Fitting an antibody Fv to antibiotic biosynthesis monooxygenase

This site on antibiotic biosynthesis monooxygenase poses a problem of mixed chemistry. Its helices and loops set hydrophobic side chains beside acidic and basic ones, and a binder has to accommodate them all. Every structure and binding effect here is a computed estimate that only experiment could confirm.

Target: MIVRIWRGWTTPANADAYEALLKGEVFPGIFAKRVDGFEAIELLRRDDGDEVEFTTLMWFRDLDAVKAFAGHDYEAAYVPVAARRILKRFDDRSRHHERRAREVPEQRETGKG

Starting Fv: VH: EVQLQQSGAELVRPGALVKLSCKASGFTSTDDFIHWVKQRPEQGLELIGWIIVKYGFAIYDPKFQDKASITADTSSNTAYLQLSSLTSEDTAVYYCARSQAGFLKYWGQGTTLTVSS VL: DIKMTQSPSSMSASLGESVTITCKASRDINNALSWYQQKPWKSPKTLIYYANRLDDGVPSRFSGSGSGQDYSLTISSLESDDTATYYCLQFFRNDYTFGSGTKLELK

Binder residues are marked HC (heavy chain) or LC (light chain) and numbered sequentially along each chain. Unmarked residues are the target's. Each mutant is built on the current lead, initially the starting Fv.

Problem: HC F57 packs against R85 and I86. Does HC F57->R leave binding better or worse?

Solution: Far worse, by prediction, and no reliable pose emerges. A positive charge probably suits neither basic R85 nor hydrophobic I86.

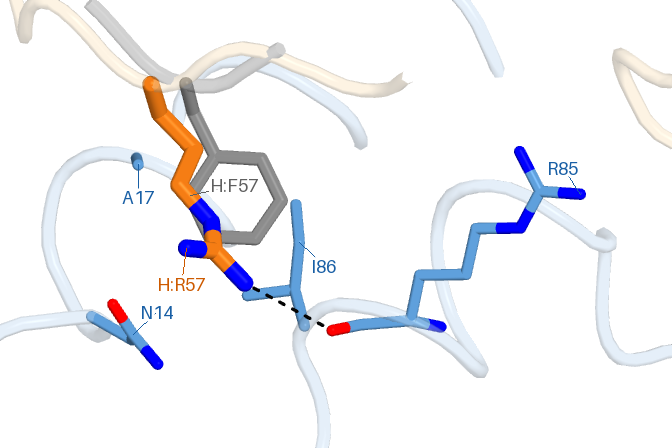
HC F57->R near R85 and I86, with the old side chain gray, the new one orange and target residues blue. Each close-up shows one of several predicted models, with close polar atoms joined by dashes; the description keeps to bonds found in a majority of the models.

Problem: HC F33 lies against L21, G24 and E25, and the HC G102 backbone hydrogen-bonds to E25. What happens to binding with HC F33->S and HC G102->V?

Solution: It likely goes down. The serine bonds to E25 and the valine touches G29, while HC W50 trades L21 and A82 for E25. Lost hydrophobic packing or the lost backbone bond could be responsible.

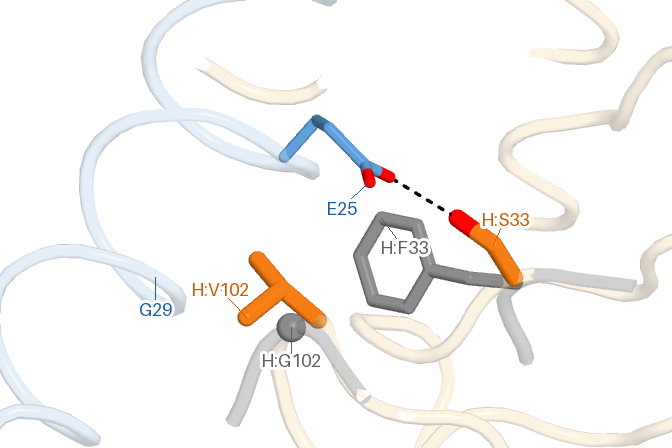
HC F33->S and HC G102->V with E25 and G29, the old binder overlaid on the new pose.

Problem: HC Q100 only grazes E25. LC R53 bonds to the backbone of A32 and K33 and lies against R34. Do HC Q100->F and LC R53->Y impair binding?

Solution: No, they are predicted to improve it, and both enter the lead. The phenylalanine packs on P28, and the tyrosine keeps the R34 contact without pairing two positive charges. Either change could explain the gain.

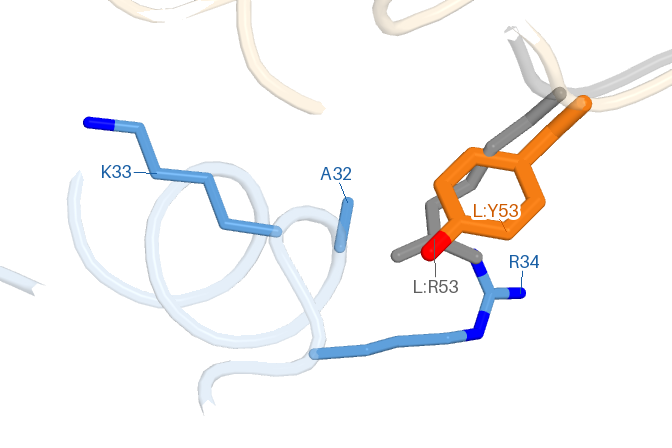
LC R53->Y with A32, K33 and R34.

Problem: HC Y55 covers D16, A17 and A20, and LC Y50 covers G29, A32 and K33. Is binding better or worse with HC Y55->W and LC Y50->L?

Solution: Worse, as modelled. The tryptophan loses A20 and the leucine loses G29, suggesting that tyrosine fits at least one of these helical surfaces more closely.

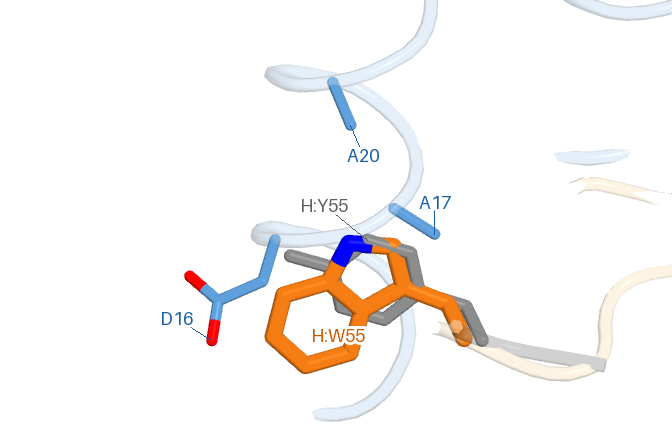
HC Y55->W with D16, A17 and A20.

Problem: HC D31 brushes A20, and HC A101 rests on P28. What happens to binding with HC D31->K and HC A101->R?

Solution: It likely falls steeply. The lysine finds no lasting contact, and the arginine touches P28 and A32 but brings its charge near R34. E25 gains bonds from LC N94 and LC Y96 while losing the HC G102 backbone. Repulsion and a displaced loop are plausible causes.

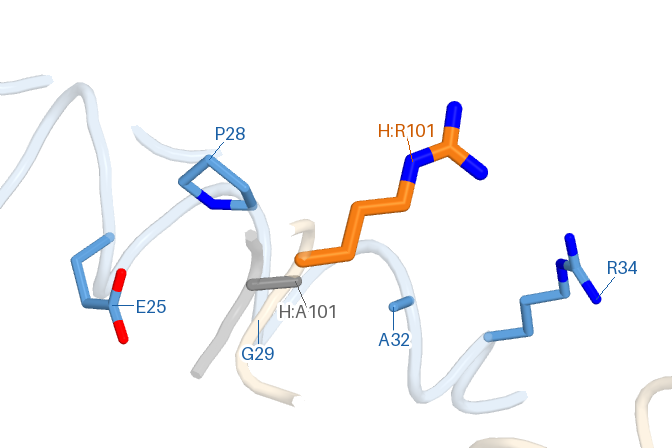
HC A101->R with E25, P28, G29, A32 and R34.

Problem: HC F33 packs on L21, G24 and E25, and HC F57 on R85 and I86. Do HC F33->R and HC F57->N impair binding?

Solution: Yes, predicted binding is severely impaired, with no dependable pose. Arginine could in principle pair with E25, but stripping two rings from hydrophobic partners probably costs more.

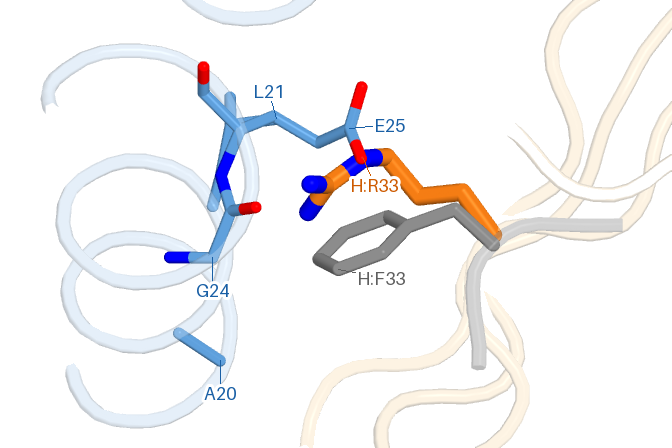
HC F33->R overlaid on the earlier pose, with A20, L21, G24 and E25.

Problem: HC G102 offers E25 only a backbone hydrogen bond. Does HC G102->Q leave binding better or worse?

Solution: Better, by prediction, and the lead adopts it. Glutamine keeps that bond, packs against E25 and hydrogen-bonds to Y78. Its long, polar side chain seems to add contacts without sacrificing the existing one.

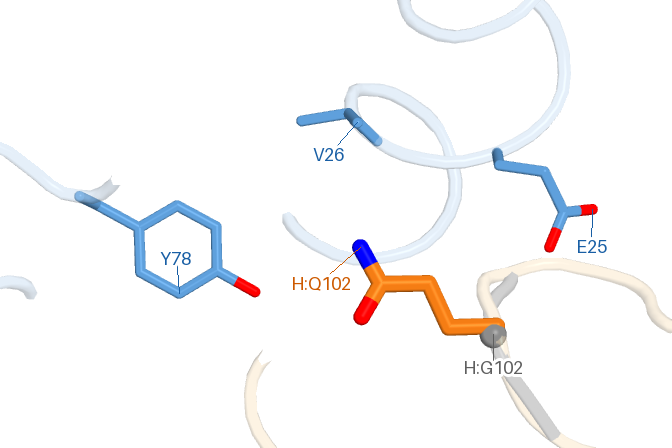
HC G102->Q with E25, V26 and Y78.

Problem: HC I52 skims A17, L21 and I86, while LC A32 has no regular partner. What happens to binding with HC I52->S and LC A32->Y?

Solution: It likely goes up, and both are kept. The serine makes no lasting contact, but the tyrosine packs against K33 and Y78. Nearby, HC Q102 now packs on Y78 and the LC N30 backbone bonds to K33. The ring is the more obvious contributor, though this mutant cannot separate the two.

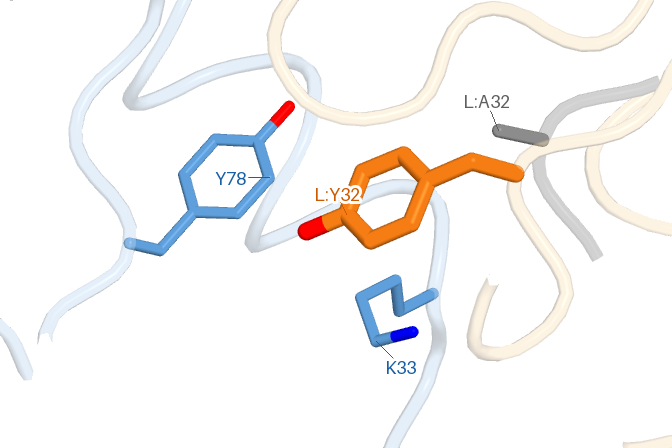
LC A32->Y with K33 and Y78.

Problem: HC A101 rests on P28. LC Y53 lies against R34 and, in this lead, bonds to the K33 backbone. Do HC A101->G and LC Y53->K impair binding?

Solution: Yes, heavily in the model, which finds no trustworthy pose. Glycine removes the methyl group by P28, and lysine returns positive charge to the neighborhood of R34. Either may hurt.

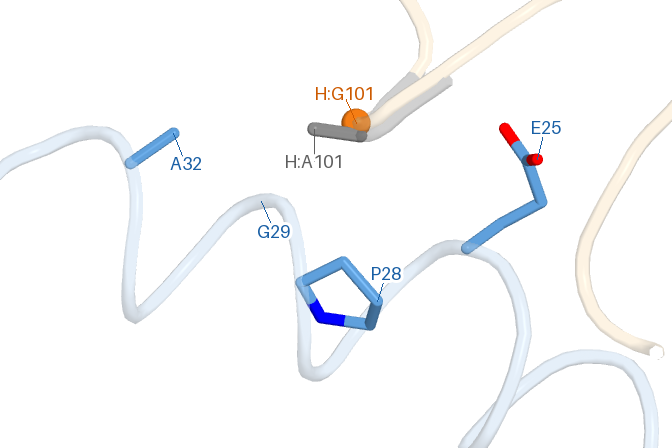
HC A101->G overlaid on the earlier pose, with E25, P28, G29 and A32.

Problem: HC Q102 bonds to and packs on both E25 and Y78, and LC Y32 touches K33 and Y78. Is binding better or worse with HC Q102->G and LC Y32->A?

Solution: Far worse, as computed. Of those contacts, only the backbone bond to E25 survives. Undoing both earlier mutations supports the idea that contact around Y78 matters.

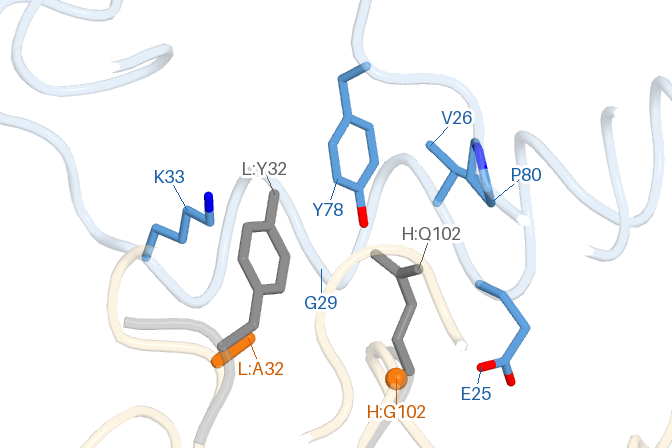
HC Q102->G and LC Y32->A with E25, K33 and Y78.

Problem: LC Y49, in the framework, hydrogen-bonds to R34. LC R93 packs on Y78 and makes backbone bonds to Y78 and V81, but sits near positive R84. What happens to binding with LC Y49->F and LC R93->S?

Solution: It likely goes down. Lacking the hydroxyl, phenylalanine hardly reaches R34, and serine retains only the V81 bond. The lost contacts apparently outweigh any relief from repulsion.

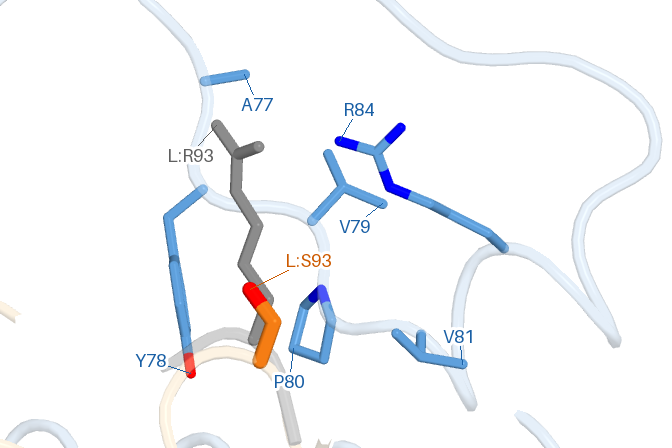
LC R93->S with Y78, V81 and R84.

Problem: HC F57 now touches A17 and I86. Does HC F57->Y impair binding?

Solution: No, it is expected to improve binding and joins the lead. The ring packs on R85 and I86, although the HC A58 backbone loses a bond to R85. Tyrosine may suit this partly polar spot, but its hydroxyl shows no hydrogen bond that would explain the gain.

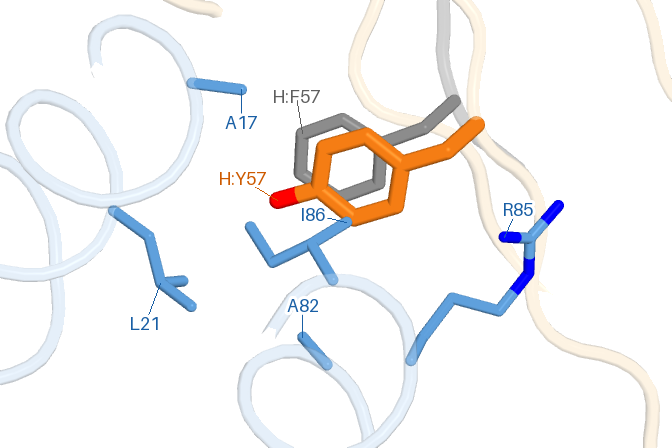
HC F57->Y with A17, R85 and I86.

Problem: HC Y55 spans D16, A17 and A20. Does HC Y55->P leave binding better or worse?

Solution: Far worse, by prediction. Proline reaches only A17. It probably covers too little of the helix and may also distort the binder's loop.

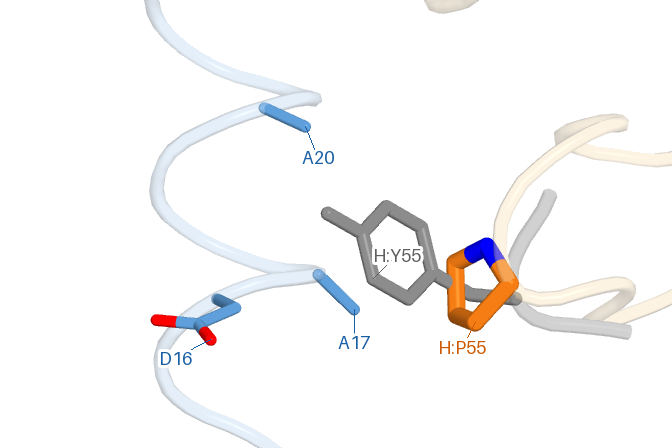
HC Y55->P with D16, A17 and A20.

Problem: LC Y32 packs on K33 and Y78, while LC Y53 bonds to the K33 backbone and touches R34. What happens to binding with LC Y32->L and LC Y53->F?

Solution: It likely drops sharply. Leucine keeps Y78 but loses K33, and phenylalanine packs on K33 and R34 without the hydrogen bond. Purely hydrophobic side chains seem insufficient along this basic edge.

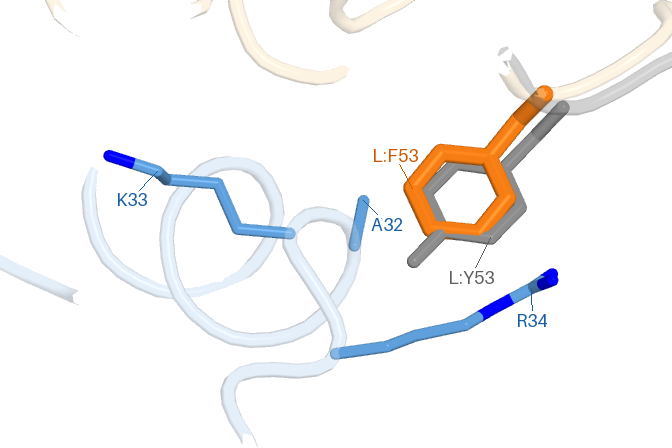
LC Y53->F with A32, K33 and R34.

Problem: HC F33 packs on L21 and E25, and HC Y57 on R85 and I86. Do HC F33->Y and HC Y57->V impair binding?

Solution: Yes, modelled binding is impaired. The new tyrosine keeps its packing and adds bonds to the A20 and L21 backbone, while valine reaches only I86. Losing R85 may be the cost, but neither mutation is tested alone.

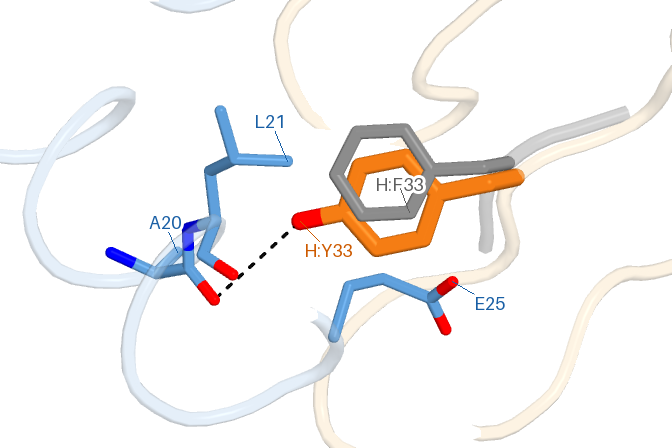
HC F33->Y with A20, L21 and E25.

The best design overall is the lead after HC F57->Y, which also carries HC I52->S, HC Q100->F, HC G102->Q, LC A32->Y and LC R53->Y. It has a confidently modelled interface and is predicted to bind far better than the start.

Final Fv: VH: EVQLQQSGAELVRPGALVKLSCKASGFTSTDDFIHWVKQRPEQGLELIGWISVKYGYAIYDPKFQDKASITADTSSNTAYLQLSSLTSEDTAVYYCARSFAQFLKYWGQGTTLTVSS VL: DIKMTQSPSSMSASLGESVTITCKASRDINNYLSWYQQKPWKSPKTLIYYANYLDDGVPSRFSGSGSGQDYSLTISSLESDDTATYYCLQFFRNDYTFGSGTKLELK

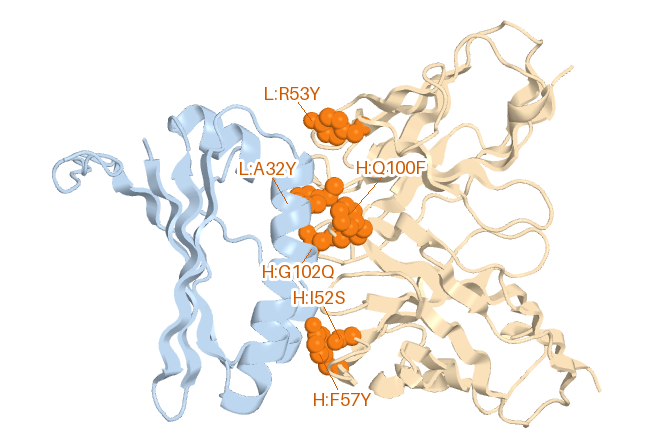
The final complex, target pale blue and binder pale orange, with side chains that differ from the start as orange spheres.

The predictions favor aromatic rings over the target's helices: phenylalanine at HC 33 against L21 and E25, tyrosine at HC 55 across D16, A17 and A20, and tyrosine at HC 57 against R85 and I86. In the center, they favor hydrogen bonds to E25 from HC S99 and the HC 102 backbone, glutamine at HC 102 to reach Y78, and a small alanine at HC 101 against P28. Around K33 and R34 they favor tyrosines at LC 32, 49, 50 and 53, which offer packing and hydroxyls without charge, while LC F92 and LC R93 join LC Y32 on Y78.

They disfavor new positive charge near R34 or R85, smaller replacements for the contacting rings, and removal of hydroxyls that bond to the target. The evidence is firmest at HC 55, 57 and 102, where mutations are tested singly.